Editing a nanobody against a KTSC domain-containing protein

The target was a KTSC domain-containing protein from the Bacteroidota/Chlorobiota group: MDLKWQEIGFDSDNIERIAHDGQKLYVEFKKTGKGYYYEDVSYEIFVRIMNKEVYSKSEGKPSFGATFNMLVIKSGFIGEQYR

The starting nanobody, numbered sequentially rather than by an antibody scheme, was: QVQLQESGGGLVQAGGSLRLSCAASGRISSILAIGWYRQAPGKEREFVATIAWSGRTNYADSVKGRFTISRDNAKNTVYLQMNSLKPEDTAVYYCAAADLRKIIVFTPNPDDYNYWGQGTQVTVSS

Backbone model:
Amino acid sequence: MDLKWQEIGFDSDNIERIAHDGQKLYVEFKKTGKGYYYEDVSYEIFVRIMNKEVYSKSEGKPSFGATFNMLVIKSGFIGEQYR
Amino acid sequence: QVQLQESGGGLVQAGGSLRLSCAASGRISSILAIGWYRQAPGKEREFVATIAWSGRTNYADSVKGRFTISRDNAKNTVYLQMNSLKPEDTAVYYCAAADLRKIIVFTPNPDDYNYWGQGTQVTVSS
């Protein structure tokens, strides 16, 4: 399946790119180069991440990484490593 | 820090049921999730189930439909209801907790869990 990747690494300290295929959220990290998918994460959550709803103190601005952490990790979605 | 105490293990015939309990105490305000792992002799520790603070549950494929994880927030206790038990479910079952401050990606990997109980033996006889 061809994913419609959003290449956000230019504006994120932590995330290189992110995609949603209608069922799963895919995230690839800059530092490690690792990729994970998260089952049952809604497209709405993906849109909220793309809107950078959560402020990051470490980045000093609204952040893709902070929003991902709040809406996906802290909500307890379990990731599966694919790369 | 955080202490986890398992209970409810024992001997049961195949097809039977057991309910495991994991009581959490100490500095639990930073715990993202509590889950269960199991380890059979000569095998690696295997993910069974987790329940996150949000209430979201995740299960290993091998236990889906047979095991149910739940939480009683008033008692800071997590339960694993194990139904339709099989001899291959025989193992030491460990309760584990993931610390929000230390977790980055939250996966089934046991290395993502920071606190562990001492384990409770479950033996399923044929």
């Amino acid at each position: 399946m061809d994913l419609k990747w959003q290449e956000i690494g230019f504006d994120s300290d932590n995330i290189e790119r992110i995609a949603h295929d209608g069922q799963k959220l895919y995230v690839e990290f800059k530092k490690t180069g690792k990729g994970y998918y998260y089952e049952d994460v809604s497209y709405e959550i993906f849109v909220r991440i793309m809107n950078k709803e959560v402020y990051s103190k470490s980045e000093g601005k609204p952040s893709f990484g902070a929003t991902f952490n709040m809406l996906v990790i802290k909500s307890g979605f379990i990731g599966e490593q694919y790369r | 820090q955080v202490q986890l105490q398992e209970s409810g293990g024992g001997l049961v015939q195949a097809g039977g049921s057991l309910r495991l309990s994991c009581a959490a105490s100490g500095r639990i305000s930073s715990i993202l999730a509590i889950g269960w792992y199991r380890q059979a002799p000569g095998k690696e520790r295997e993910f069974v189930a987790t329940i996150a603070w949000s209430g979201r549950t995740n299960y290993a494929d091998s236990v889906k439909g047979r095991f149910t994880i739940s939480r009683d927030n008033a008692k800071n206790t997590v339960y694993l209801q194990m139904n339709s038990l099989k001899p291959e479910d025989t193992a030491v079952y460990y309760c584990a907790a993931a610390d929000l401050r230390k977790i980055i990606v939250f996966t089934p990997n046991p290395d993502d869990y920071n606190y562990w109980g001492q384990g409770t033996q479950v033996t399923v006889s044929s």

All structures and binding outcomes described here were computed by a model, and none was measured.

The first candidate changed the binder's N to Y at position 58, in CDR2, and F to M at position 106, in CDR3. It scored below the starting design, which remained the incumbent. Neither molecule could be placed reliably on the target, so no contact explained the result.

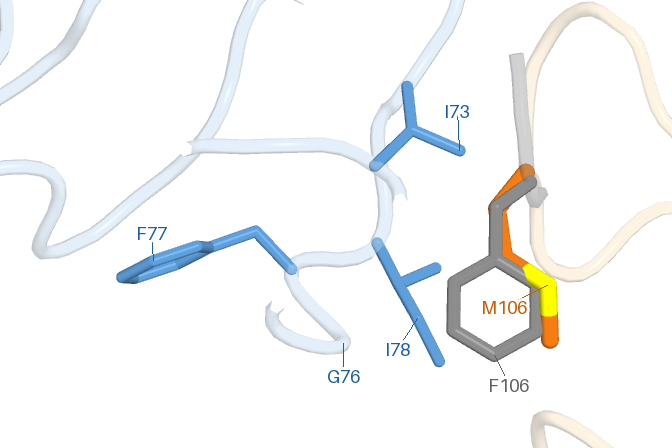
F to M at position 106 near target I73, G76, F77 and I78, with the old side chain in gray, the new one in orange and target residues in blue. Here and below, any dashes link polar atoms that lie close in one sampled model; some don't hold up in repeat predictions, and the text doesn't count them.

Two CDR3 edits, V to N at position 105 and T to Y at position 107, were together predicted to be harmful. One made a hydrophobic side chain polar and the other added a bulky ring, but with the docking still uncertain, neither could be blamed.

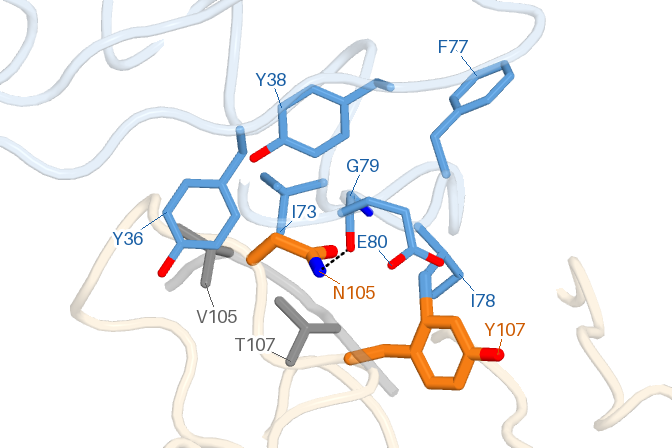
V to N at position 105 and T to Y at position 107, with target Y36, Y38, I73 and F77 through E80.

Changing F to E at position 106 and P to H at position 108 also scored below the incumbent. CDR3 gained an acid and gave up the backbone restraint of a proline, and still no dependable binding mode emerged.

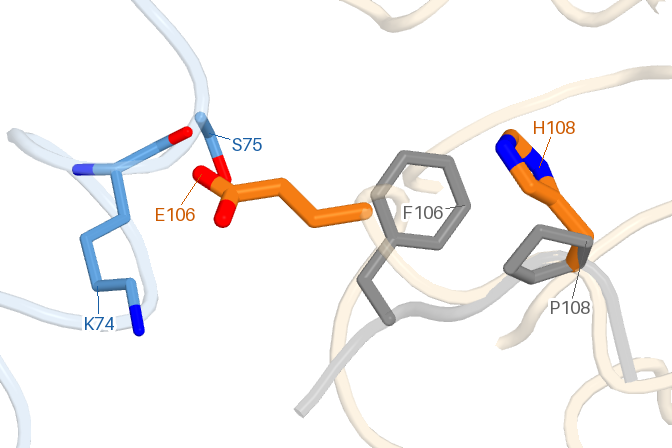
F to E at position 106 and P to H at position 108 near target K74 and S75, with the old binder laid onto the new pose.

Next came F to Y at position 106 with T to S at position 107, a pair predicted to be harmful. These edits only added a hydroxyl and removed a methyl, and the placement remained too doubtful to interpret.

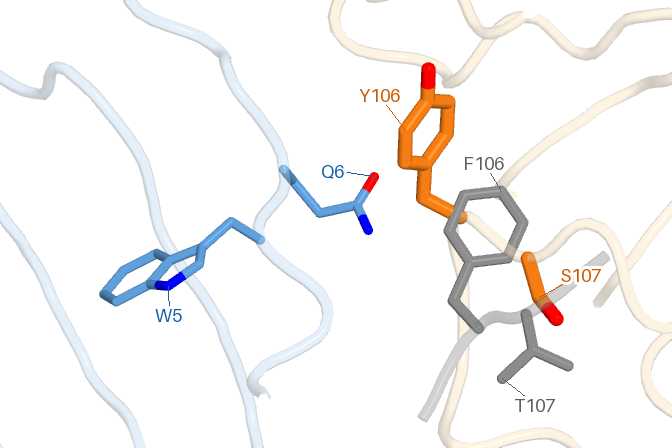
F to Y at position 106 and T to S at position 107 near target W5 and Q6, with the old binder laid onto the new pose.

In CDR2, T to I at position 50 and N to D at position 58 together scored below the starting design. Added hydrophobicity at one site and a negative charge at the other left the orientation on the target unresolved.

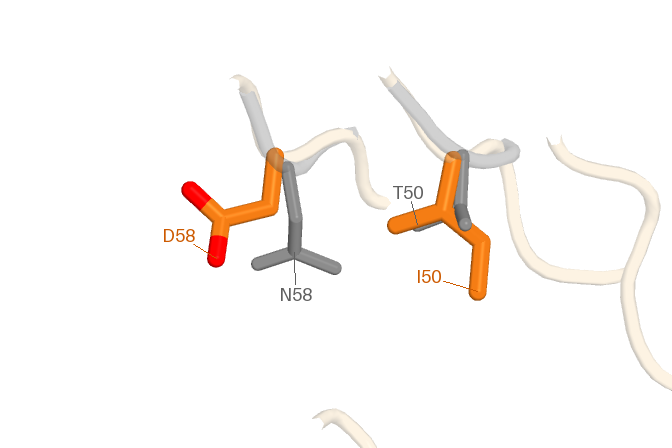
T to I at position 50 and N to D at position 58, with the old binder superimposed on the new pose.

Back in CDR3, I to E at position 104 and P to R at position 108 scored above the starting design, and both were carried forward. The model now gave a credible complex. Binder R108 lay against target I78 and formed a salt bridge with target E80, while binder E104 only grazed target I73. Arginine suits such a spot, since its long aliphatic stem can cover a hydrophobic residue while its charged tip reaches an acid. Because the edits arrived together, however, neither could take the credit alone.

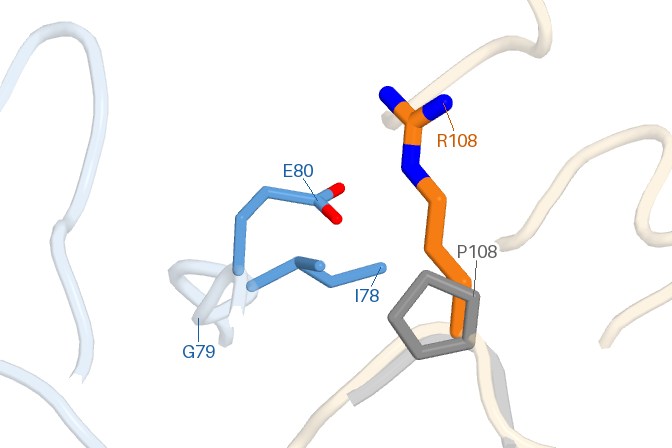
P to R at position 108, with target I78, G79 and E80.

The CDR2 edits R to I at position 56 and N to L at position 58 scored far below the new incumbent. Binder R56 had rested on target G76 and F77, and binder N58 had hydrogen-bonded to the backbone of target G76 while touching I78. With both replaced, the nanobody no longer docked convincingly. Aliphatic side chains cannot satisfy exposed backbone polar groups, which may be why the pair suited this target loop so poorly.

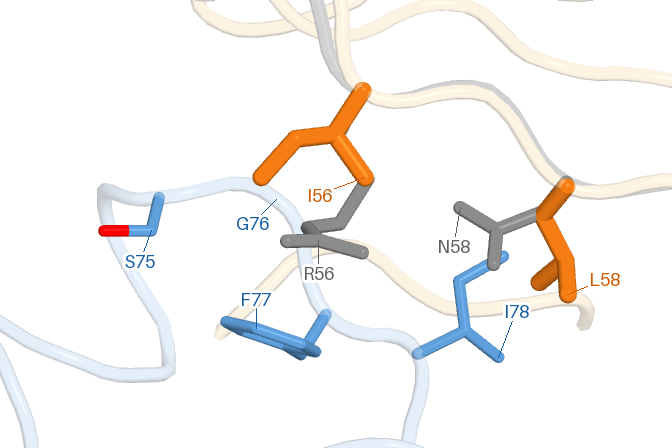
R to I at position 56 and N to L at position 58 beside target S75 through I78, with the variant laid onto the earlier design's pose.

A single CDR3 edit, R to E at position 101, was predicted to be harmless, scoring about level with the incumbent, and was not kept. The arginine had no consistent partner, whereas the glutamate made a salt bridge with target K74. Binder I31 also gained contact with that lysine, but binder L32 lost it, and binder S54 stopped packing against target S75. The gains and losses may simply have cancelled, and an exposed ion pair often earns little because water already solvates both charges well.

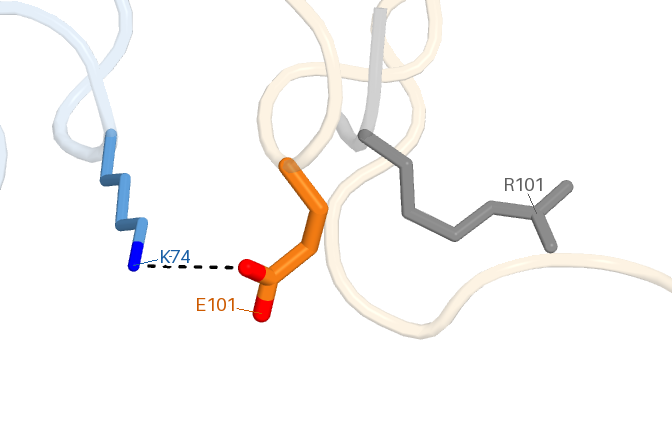
R to E at position 101, with target K74.

The following candidate combined W to E at position 53, in CDR2, with T to S at position 107, in CDR3, and scored below the incumbent. Neither residue at position 53 engaged the target steadily, and the serine kept the threonine's contacts with target Y36 and G79. Binder F106 even picked up target F77, and binder R108 added a main-chain hydrogen bond to target G79. The contacts did not explain the decline.

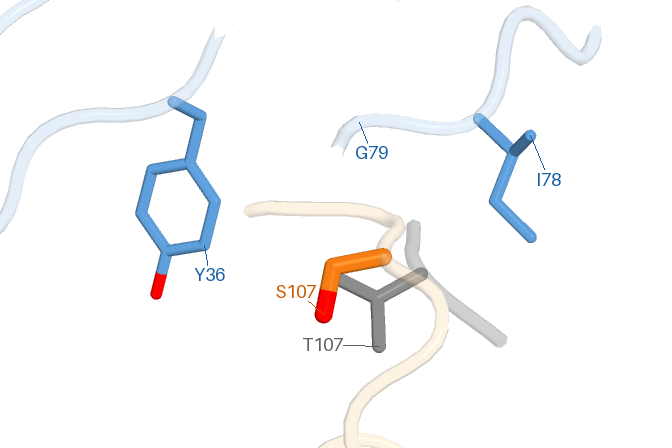
T to S at position 107, with target Y36, I78 and G79.

W to S at position 53, together with N to H at position 114 in CDR3, was predicted to be helpful, and this candidate became the incumbent. Binder S53 just brushed target K74, where the tryptophan had made no lasting contact, and position 114 had no stable partner before or after. Removing a large, unengaged ring or altering the conformation of CDR3 might have mattered, but the interface offered little evidence for either.

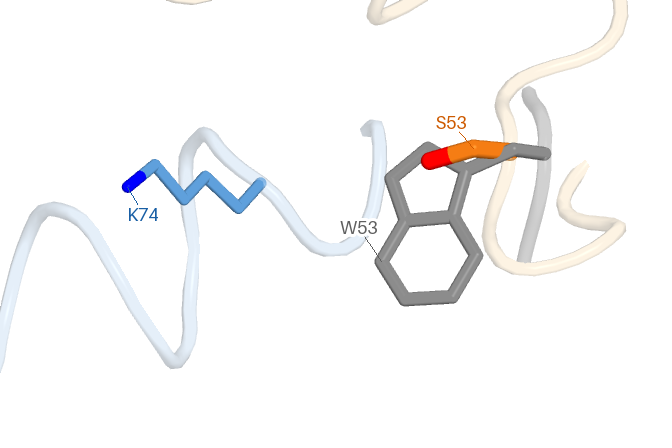
W to S at position 53, with target K74.

Changing E to D at position 104 scored below the incumbent. The binder's glutamate had made glancing contact with target F68 and I73, and the aspartate retained only the touch on I73. Elsewhere, binder R56 gained a hydrogen bond to the backbone of target S75 and binder T107 gained contact with target G79. Since the charge was unchanged, the loss of one methylene's reach was a plausible cause, though such faint contacts were thin support.

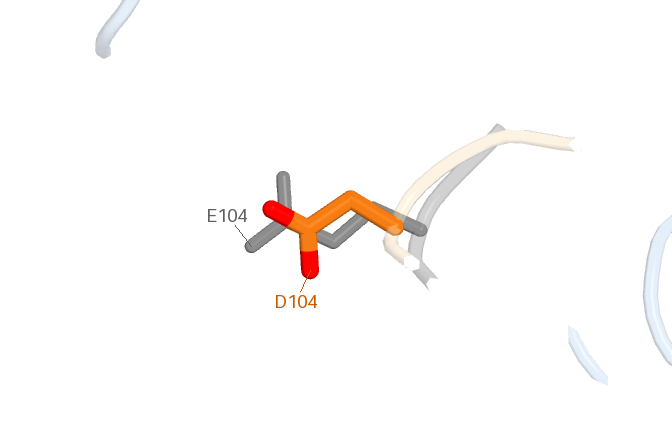
E to D at position 104 of the binder.

F to L at position 106, made alone, scored far above the incumbent and was carried forward. The phenylalanine had lain across target G76 and I78, with its main chain hydrogen-bonded to that of target G79. Leucine kept the I78 contact and the backbone bond but let go of G76. Meanwhile binder E104 came against target T32 and hydrogen-bonded to it, and binder R56 gained a bond to the backbone of target S75. A reasonable inference is that the smaller hydrophobic side chain still covered the target's isoleucine while letting neighboring binder residues settle into better positions.

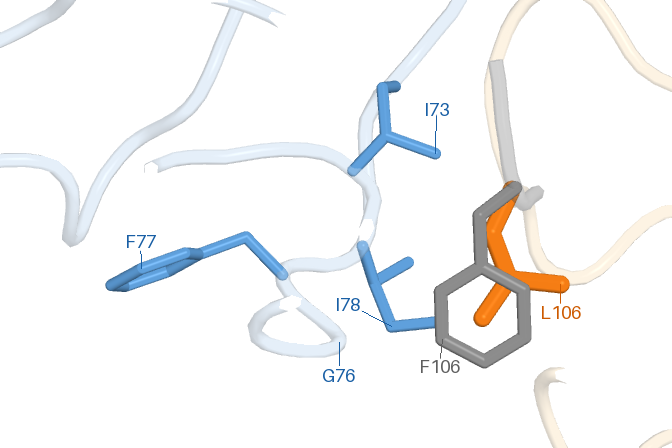
F to L at position 106, with target I73, G76, F77 and I78.

The CDR3 pair L to Y at position 100 and L to T at position 106 was predicted to be very harmful. Binder L100 had leaned on target K74, and the tyrosine found no regular contact in its place. T106 preserved both the packing against target I78 and the backbone bond to G79, but binder E104 lost a hydrogen bond that it made to target Y36 in the incumbent. The cost could have come from uncovering the lysine, from putting a shorter, more polar residue at position 106, or from both.

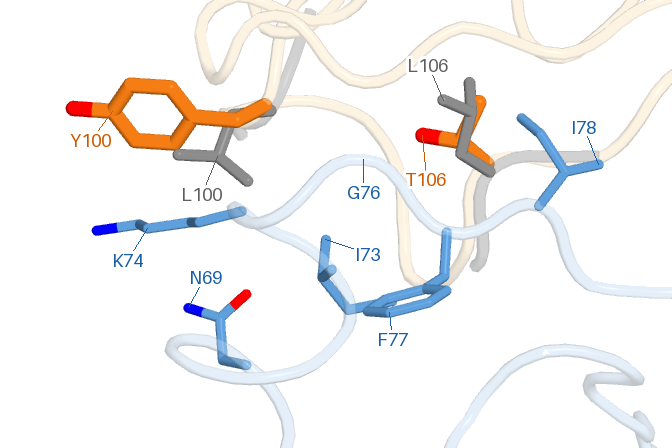
L to T at position 106 and L to Y at position 100, with target N69, I73, K74 and G76 through I78.

With N to H at position 58 and L to F at position 106, the design scored below the incumbent. Binder H58 kept the asparagine's contact with target I78 and added a hydrogen bond to the backbone of target G76. The restored phenylalanine again spread onto G76, and binder E104 lost its bond to target Y36. Given the earlier comparison at position 106 alone, the ring was the likelier culprit, and the histidine's own effect remained unknown.

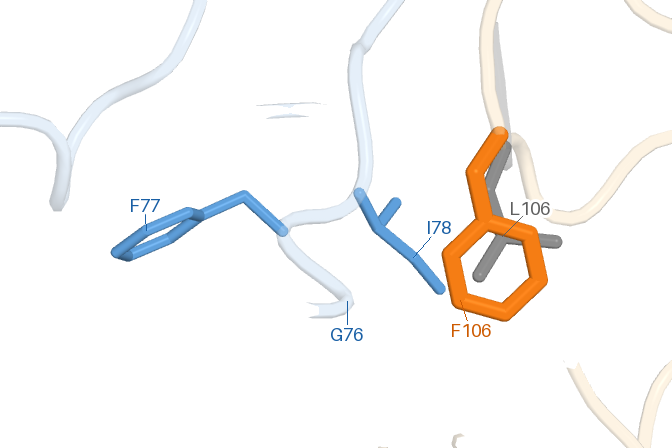
L to F at position 106, with target G76, F77 and I78.

In CDR1, L to F at position 32 was predicted to be harmful. The binder's leucine had nestled against target I73 and K74, whereas the phenylalanine only skimmed I73. The larger side chain thus made less contact, suggesting that a flat, rigid ring fitted this surface less well than a branched aliphatic group.

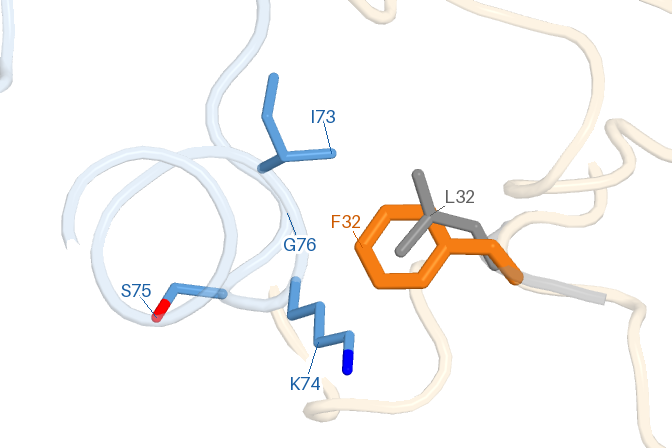
L to F at position 32, with target I73, K74, S75 and G76.

The edit E to V at position 104 scored below the incumbent. By this stage the binder's glutamate sat against target F29 and T32 and hydrogen-bonded to both T32 and Y36. Valine held on to F29 alone, and neighboring binder V105 lost its contact with target Y38. Glutamate appeared to do two jobs here, with its methylenes meeting the aromatic ring and its carboxylate accepting hydrogen bonds. Valine could do only the first.

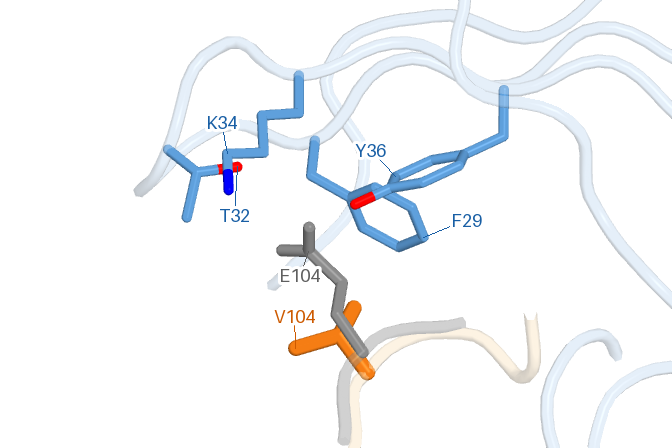
E to V at position 104, with target F29, T32, K34 and Y36.

Two reversions to the starting sequence, E to I at position 104 and H to N at position 114, scored far below the incumbent. Like valine, isoleucine touched only target F29, gave up the bonds to T32 and Y36, and came with a loss of contact between binder V105 and target Y38. Position 114 had no persistent contact in either form. The contacts therefore did not show why this drop was larger, and either edit could have made the difference.

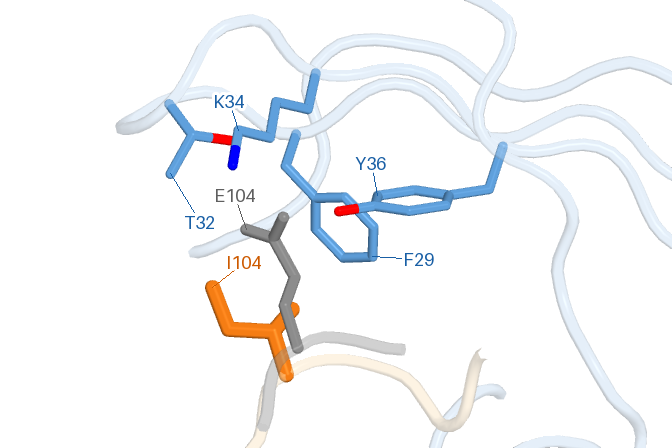
E to I at position 104, with target F29, T32, K34 and Y36.

Combining E to P at position 104 with L to F at position 106 was predicted to be very harmful, and the model could no longer settle on a complex. Proline lacks the carboxylate that had reached target T32 and Y36, and it restricts the backbone close to where CDR3 paired with target G79. That probably compounded the cost already seen for phenylalanine at position 106, although proline was not tested alone.

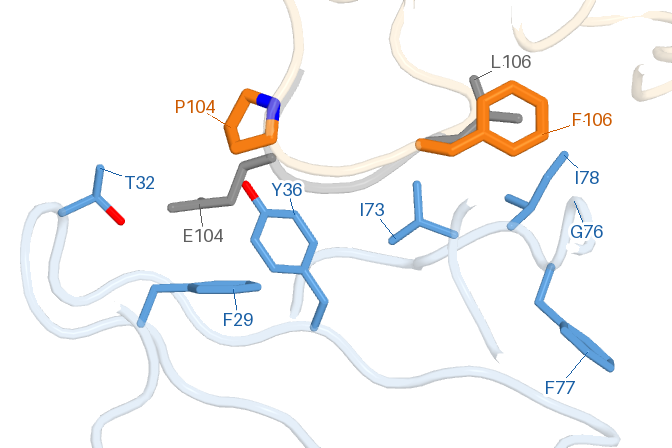
E to P at position 104 and L to F at position 106, with target F29, T32, Y36, I73 and G76 through I78.

In CDR2, R to N at position 56 scored below the incumbent. Asparagine kept the hydrogen bond to the backbone of target S75 but lost the arginine's packing along target G76 and F77, and binder E104 again lost its bond to target Y36. A polar tip was apparently not enough, and the length of the arginine seemed to matter for covering the loop.

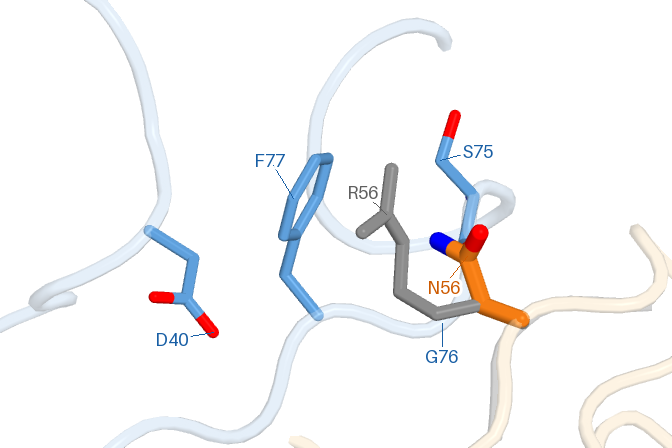
R to N at position 56, with target D40, S75, G76 and F77.

The best design overall carried W to S at position 53, I to E at position 104, F to L at position 106, P to R at position 108 and N to H at position 114. It scored far above the start and had a confidently predicted interface.

Its sequence was: QVQLQESGGGLVQAGGSLRLSCAASGRISSILAIGWYRQAPGKEREFVATIASSGRTNYADSVKGRFTISRDNAKNTVYLQMNSLKPEDTAVYYCAAADLRKIEVLTRNPDDYHYWGQGTQVTVSS

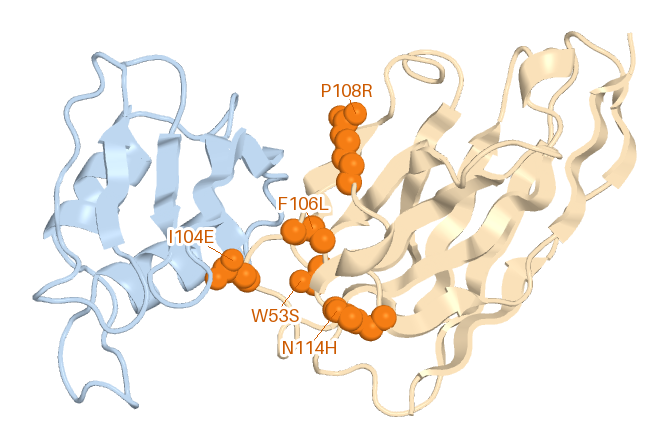
The whole final complex, with the target in pale blue, the binder in pale orange and side chains that differ from the start as orange spheres.

Taken together, the predictions favored a binder that covered the target from I73 through G79 and reached across to F29, T32, Y36 and Y38. CDR3 carried much of that interface. At binder position 106 the preference was for leucine, a medium-sized hydrophobic residue lying on target I78 with its backbone paired to G79. At position 104 it was for glutamate, long enough to meet target F29 and hydrogen-bond to T32 and Y36. Binder V105 sat among target F29, Y36, Y38 and I73, with binder T107 on Y36 and binder R108 on I78, though none of these three was edited alone. The early salt bridge to target E80 was not among the final contacts.

Around that core, the favored design placed leucines at binder positions 32 and 100 against target K74, the former also meeting I73. Its CDR2 contacts came from polar residues: S54 and the long R56 hydrogen-bonded to the backbone of target S75, R56 also covered target G76 and F77, and N58 touched target I78. The predictions argued against phenylalanine at position 32 or 106, a shorter acid or a purely hydrophobic residue at 104, shortening R56 to asparagine, and making positions 56 and 58 aliphatic together. They gave no net reward for a salt bridge from position 101 to target K74.